Substitutions in an antibody Fv against bovine gastrotropin

The target is gastrotropin from Bos taurus: AFTGKYETESEKNYDEFMKRLGLSSDRIEKGRNFKVISEIQQDGQNFTWSQHYPGGHSISNNFTIGKETEMETVGNKKFKVTVKMEGGKVVVDSANYHHTVEIVDGKLVEVSTFGGVIYERVSKKVA

The starting Fv, with heavy (H:) and light (L:) chain residues numbered sequentially along each chain, is: VH: QVQLVQSGAEVKKPGASVKVSCKAFGYTYSDDPIHWVRQAPGQGLEWVGWIFDLLGVENYAQKFQGRVTMTRDTSISTAYMELSRLRSDDTAVYYCARDLGYNLAINIWGQGTMVTVSS VL: DIQMTQSPSSVSASVGDRVTIACRASESVSKYLNWYQQRPGKAPQLLIYAASKLQSGVPSRFSGSGSGTDFTLTINSLQPEDFATYYCQQNYVARYTFGGGTKLEIK

Computed backbone of the complex, before any changes:
Amino acid sequence: AFTGKYETESEKNYDEFMKRLGLSSDRIEKGRNFKVISEIQQDGQNFTWSQHYPGGHSISNNFTIGKETEMETVGNKKFKVTVKMEGGKVVVDSANYHHTVEIVDGKLVEVSTFGGVIYERVSKKVA
Amino acid sequence: QVQLVQSGAEVKKPGASVKVSCKAFGYTYSDDPIHWVRQAPGQGLEWVGWIFDLLGVENYAQKFQGRVTMTRDTSISTAYMELSRLRSDDTAVYYCARDLGYNLAINIWGQGTMVTVSS
Amino acid sequence: DIQMTQSPSSVSASVGDRVTIACRASESVSKYLNWYQQRPGKAPQLLIYAASKLQSGVPSRFSGSGSGTDFTLTINSLQPEDFATYYCQQNYVARYTFGGGTKLEIK
């Protein structure tokens, strides 16, 4: 049960992770300490996952667990991915990238690994 | 048994473009970064750029900005690097390469494609 | 872009010697420093990644150390097949950069 509205509470390794992805210093500085709102609607294996950023920019993705889907990042880049569910976690991975999302004590916990860096974002439930 | 096999040598005139292909065997490119590195005759290694389609990320070395495009066709497991407005100092062996989970360290290299730019 | 400076540019040594090659970054690259070996006419091969981790299949006589801006590659008990050029590379931030190379000649 991921359904809810979540707001960023804390992050670990934001700067190093974004550097590993190759983001510019300007993009990194602008995104540091953002209070991102995640709105999630889950209906069985079907998800609507919206992210709202300071300054009014939003993205929304619909996907079904196990089904290849085209998704969009905040930078308006599109990619194809199959989202999995493993042990109660929403998972996206490849040989070099691993991303998990789970609910821990009512909070949304996102963990991303890329280039040897582990990034964590914890969001508290606000609705 | 991952192998990267590149297209053959090219000879080009200044001002032209070249497109080098890199076909993967034993694994797909769809979920991994693809790097391109070049080496001019008698010179050291020079990183050209990388793409990572899963996250929609691309990065090019500053000297190639605006002249290089890297693409991938996953249906035939092939990556491409196109370099435009060629100059004589673009003469080099161009390698495609990939990281198999070694923190973006390149551990699989293609055989290289010699591109010669001469008038 | 982060400049990578290797020293020496070349070195001659005998079989059995210990050889150390230095690599300096113009700014911190944390542990994200790789070492490659390139034999004449061949594509490069990864030796060391993340400053000190040995690539699978690389002999234990190769080791790497350092973090931040100063790194070394050490070859203990040099063998004839170690004749090659060695490159460091930072892969901390794009745009990644290589050092100028160190040519190792065996006496």

Every structure and binding outcome described here is a computational prediction, not a measurement.

The first variant combines H:Gly101Asp with L:Arg95Pro and is predicted to weaken binding relative to the starting design. In CDR-H3, the backbone of H:Gly101 hydrogen bonds to target Asn96, whereas the aspartate only grazes target Ala95 and Asn96. Nearby, H:Asn103 loses its backbone hydrogen bond to target Arg20. The loop may have trouble housing a charged side chain here, but the proline could also matter by reshaping CDR-L3, although neither residue at L:95 makes a lasting contact. Neither substitution is kept.

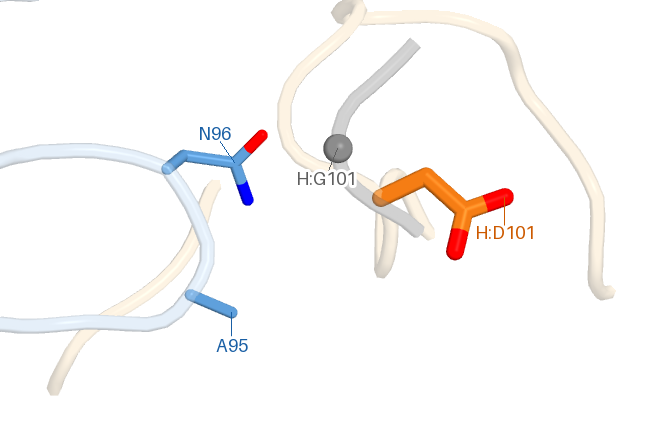
H:Gly101Asp beside target Ala95 and Asn96, with the old side chain in gray, the new one in orange and target residues in blue. The close-ups each come from a single predicted structure, whose polar contacts are dashed; only those that persist from model to model count as bonds in the text.

With H:Asp32Trp and H:Tyr102Leu, predicted affinity is about the same. The tryptophan in CDR-H1 still rests against target Ala95 but gives up the aspartate's hydrogen bond to target Asn96, which both tyrosine and leucine at H:102 merely brush. A new backbone hydrogen bond between H:Gly101 and target Ala95 may help offset this loss and that of light-chain contacts with target Glu16 and Lys19. The starting design stays.

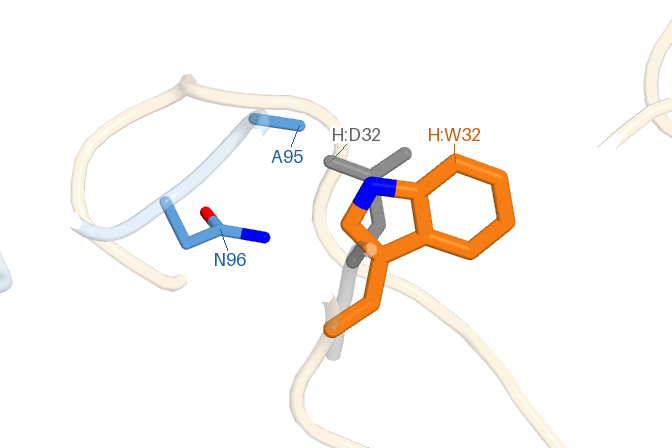
H:Asp32Trp with target Ala95 and Asn96.

H:Gly56Glu, made alone, is predicted to strengthen binding. The glycine in CDR-H2 hardly reaches target Lys77. The glutamate lies against target Thr73, Gly75 and Lys77 and hydrogen bonds to Thr73 and the Gly75 backbone. H:Asp31 and H:Asp53 also gain contacts with target Phe79 and Lys77, respectively, while L:Tyr32 lets go of target Glu16. The likely lesson is that a long polar side chain can reach hydrogen-bonding partners that glycine leaves unused. This becomes the best design so far.

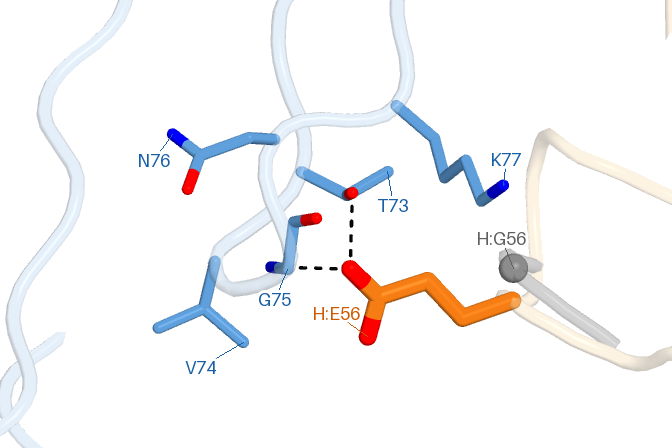
H:Gly56Glu near target Thr73, Gly75 and Lys77, with the old binder superimposed on the new pose.

Pairing H:Glu56Leu with L:Asn91Tyr gives a far poorer predicted binder. The variant cannot be placed reliably on the target, so its contacts are unknown. Leucine cannot make the glutamate's side-chain hydrogen bonds, and a bulky tyrosine might disturb the backbone hydrogen bond from L:91, in CDR-L3, to target Arg20. The two effects cannot be separated, and both substitutions are dropped.

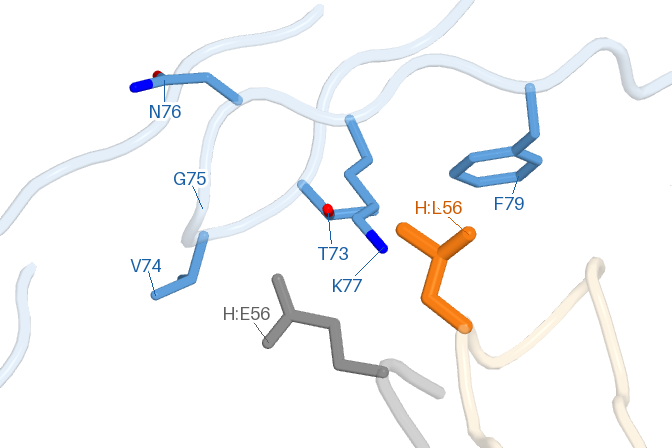
H:Glu56Leu with target Thr73 through Lys77 and Phe79.

When H:Glu56Gly is combined with L:Asn91Asp, the modelled interaction gets much weaker. The aspartate keeps the backbone hydrogen bond to target Arg20 and adds a salt bridge with it. The glycine, however, forfeits the hydrogen bonds to target Thr73 and Gly75. The contacts of H:Asp31 with target Phe79 and H:Asp53 with target Lys77 go too, as does the backbone bond from H:Asp99 to target Asn96. These heavy-chain losses appear to outweigh the new charge pair, and the variant is set aside.

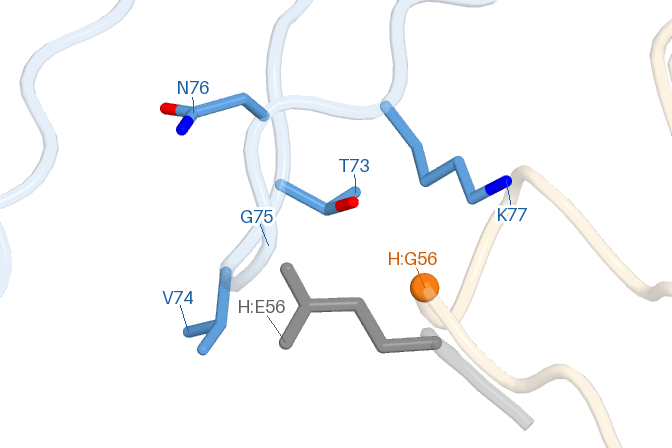
H:Glu56Gly facing target Thr73 through Lys77.

H:Asp31Glu together with H:Asp99Leu is predicted to be slightly advantageous. The longer acid at H:31, in CDR-H1, moves from target Phe79 to Ser94. In CDR-H3, the leucine loses the aspartate's close packing with target Asn96 but keeps the hydrogen bond, which uses the binder's backbone and so need not depend on a polar side chain. H:Trp50 gains contact with target Leu21, and the H:Gly101 backbone bonds to target Asn96. Neither substitution can be credited alone for the small gain, and both are carried forward.

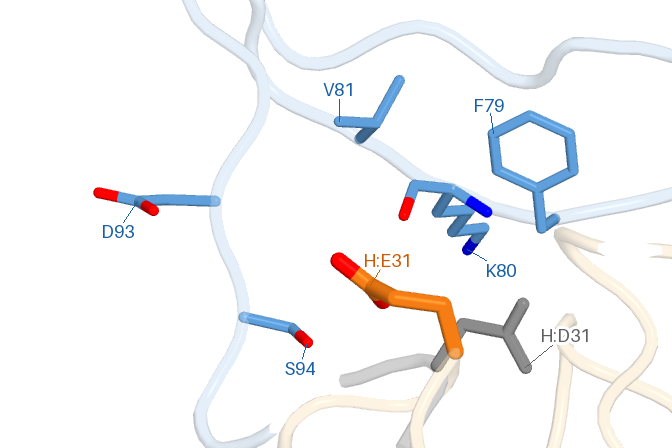
H:Asp31Glu among target Phe79, Lys80, Val81, Asp93 and Ser94.

The next variant carries H:Leu54Met and L:Asn91Asp, and predicted binding is essentially unchanged. The flexible methionine in CDR-H2 keeps the leucine's contacts with target Phe79 and Tyr97 and also reaches Val92. The aspartate again forms a salt bridge with target Arg20, and H:Tyr102 gains hydrogen bonds to target Asp93 and His98. The contacts do not explain why these additions bring no benefit. The pair is not adopted.

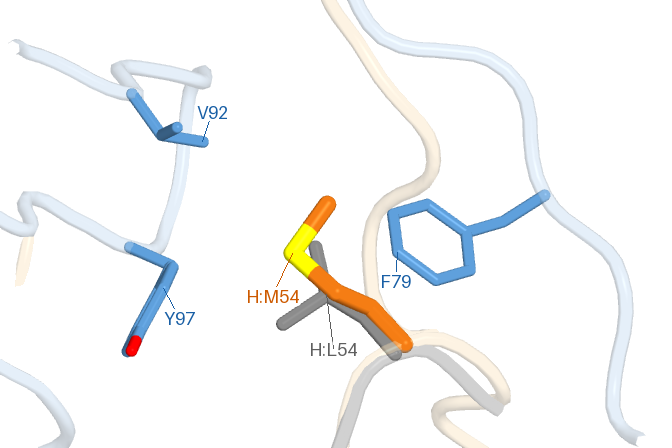
H:Leu54Met with target Phe79, Val92 and Tyr97.

H:Tyr102Gly is predicted to be tolerated, with no clear gain. The tyrosine leans on target Asn96, while the glycine uses its backbone to hydrogen bond with that residue and with the backbone of target Ala95. Elsewhere, H:Glu58 gains a salt bridge with target Lys77, but H:Pro33 and H:Trp50 lose contact with target Phe114 and Leu21, respectively. The aromatic ring seems dispensable, and the best design so far is unchanged.

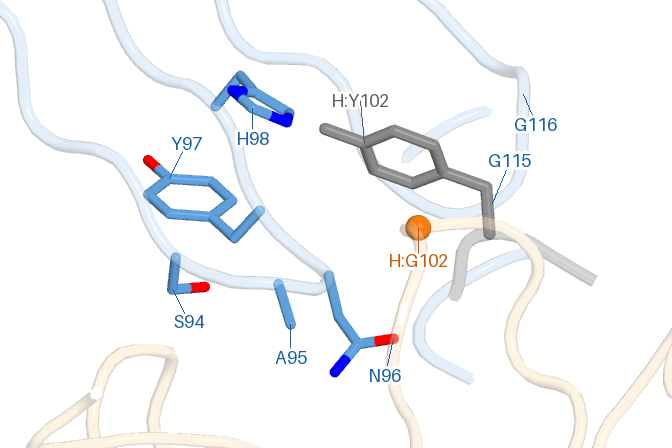
H:Tyr102Gly near target Ser94 through His98, Gly115 and Gly116.

Predicted affinity is higher with H:Leu54Met and H:Asn107Asp. The methionine sits against target Phe79 and Tyr97, just as the leucine does, and neither residue at H:107 in CDR-H3 has a persistent contact with the target. The added contact is between H:Leu104 and target Asn96. The aspartate might act indirectly on the shape of the loop, but it is not tested alone, and the contacts explain little of the gain. Both substitutions enter the best design so far.

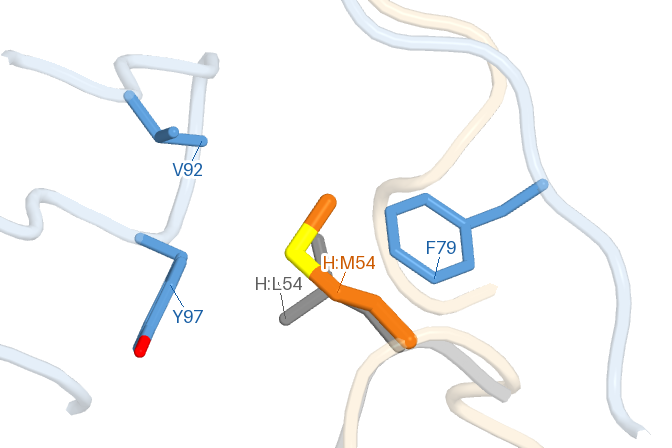
H:Leu54Met beside target Phe79, Val92 and Tyr97.

H:Glu31Ala with L:Asn91Tyr leaves the modelled interaction about as strong as before. In the best design so far, H:Glu31 touches target Phe79 and Lys80, and alanine retains only Phe79. The tyrosine loses the backbone bond to target Arg20, and H:Leu104 comes away from target Asn96, Phe114 and Gly115. New contacts may compensate: H:Phe52 meets target Leu21, and H:Thr74 engages target Glu70 and Phe79. Tyrosine at L:91 can thus be accommodated in at least one setting, but neither substitution is retained.

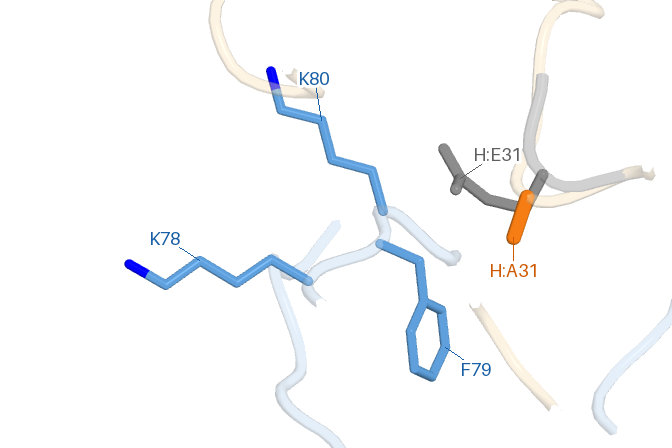
H:Glu31Ala with target Lys78, Phe79 and Lys80.

The combination of H:Asp32Tyr and H:Glu56Gly is predicted to be damaging. H:Asp32 hydrogen bonds to target Ser94 and to the backbone of target Ala95 and Asn96, whereas the tyrosine only skims Asn96. Glycine at H:56 again gives up the bonds to target Thr73 and Gly75, and H:Leu99 loses its backbone bond to target Asn96. With polar contacts removed at both substituted sites, this variant alone cannot show which loss matters. It is discarded.

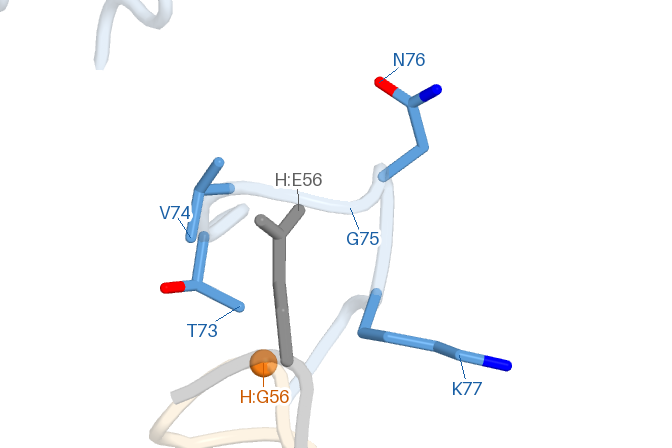
H:Glu56Gly alongside target Thr73 through Lys77.

On its own, H:Asp32Tyr is predicted to be roughly neutral. The tyrosine again loses the aspartate's hydrogen bonds, while other contacts shift: H:Ser30 meets target Val81, H:Tyr102 meets target Gly115, and H:Asp53 leaves target Lys77. The substitution is not kept, but the comparison is instructive. It suggests that the previous variant suffers mainly from losing H:Glu56, alone or in combination, and that even a well-connected residue such as H:Asp32 can be replaceable.

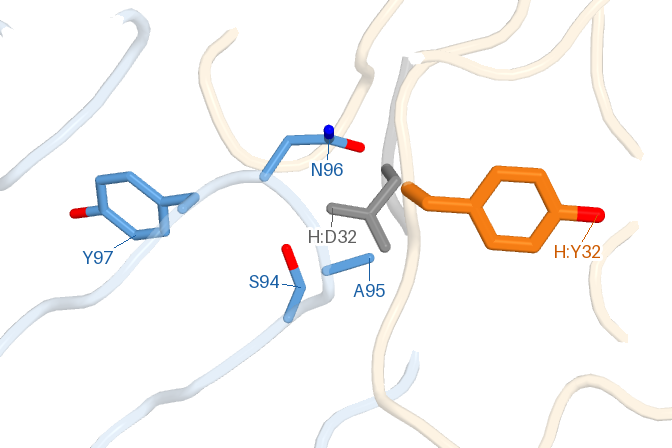
H:Asp32Tyr next to target Ser94 through Tyr97.

For L:Asn91Tyr with L:Ala94Gln, predicted affinity is far lower. Before the change, the L:Asn91 backbone bonds to target Arg20 and L:Ala94 just reaches target Gly22. Afterwards, no trustworthy bound arrangement emerges. Enlarging both residues may crowd CDR-L3 against this part of the target, but there are no reliable contacts to confirm that or to single out either substitution. Both are left behind.

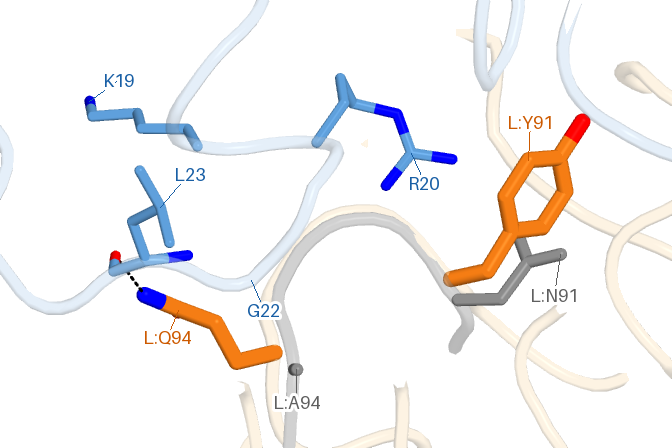
L:Ala94Gln and L:Asn91Tyr with target Lys19, Arg20, Gly22 and Leu23.

A variant with H:Glu56Gln and L:Tyr92Asp is neither a better nor a poorer predicted binder. Glutamine preserves the hydrogen bonds to target Thr73 and the Gly75 backbone and adds one to the backbone of target Val74. This suggests that reach and hydrogen bonding matter more at H:56 than negative charge. In CDR-L3, the aspartate loses the tyrosine's contact with target Lys19 and only brushes Arg20, while H:Ser30 and H:Glu31 gain bonds to the target backbone at Lys80 and Val81. The variant is not taken forward.

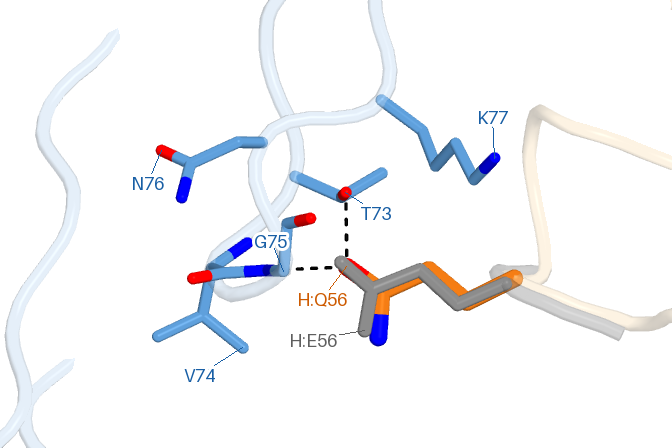
H:Glu56Gln facing target Thr73 through Lys77.

The best design overall carries H:Asp31Glu, H:Leu54Met, H:Gly56Glu, H:Asp99Leu and H:Asn107Asp, with the light chain unchanged. It is a far better predicted binder than the starting design, and its interface is modelled with moderate confidence. Its sequence is: VH: QVQLVQSGAEVKKPGASVKVSCKAFGYTYSEDPIHWVRQAPGQGLEWVGWIFDMLEVENYAQKFQGRVTMTRDTSISTAYMELSRLRSDDTAVYYCARLLGYNLAIDIWGQGTMVTVSS VL: DIQMTQSPSSVSASVGDRVTIACRASESVSKYLNWYQQRPGKAPQLLIYAASKLQSGVPSRFSGSGSGTDFTLTINSLQPEDFATYYCQQNYVARYTFGGGTKLEIK

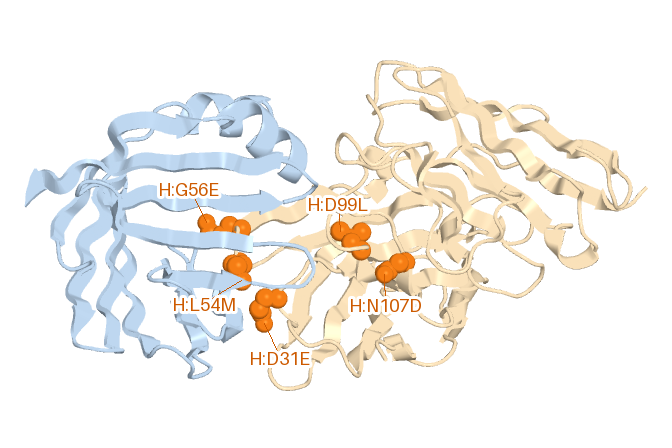
The whole final complex, with the target in pale blue, the binder in pale orange and side chains that differ from the start as orange spheres.

Against this target, the predictions most clearly favor a long, hydrogen-bonding side chain at H:56 that reaches target Thr73, Gly75 and Lys77. Glutamate serves, and glutamine appears to as well. Beside it, the modelled interface rests on aromatic and aliphatic residues, H:Trp50, H:Phe52, H:Met54, H:Leu55 and H:Val57, which together cover target Leu21, Phe79, Tyr97 and Phe114. Of these positions only H:54 is varied, and both leucine and methionine fit. CDR-H3 contributes backbone hydrogen bonds to target Asn96 and Gly116, with H:Leu104 lying against target Asn96, Phe114 and Gly115, while the light chain holds target Lys19 and Arg20.

The predictions also favor H:Met54 with H:Asp107 and, slightly, H:Glu31 with H:Leu99, though the evidence covers them only as pairs. H:32 and H:102 accept quite different side chains without benefit, and variants with a salt bridge from L:91 to target Arg20 show no gain. The changes to avoid, all seen in paired substitutions, are glycine or leucine at H:56, aspartate at H:101 with proline at L:95, and tyrosine at L:91 with glutamine at L:94.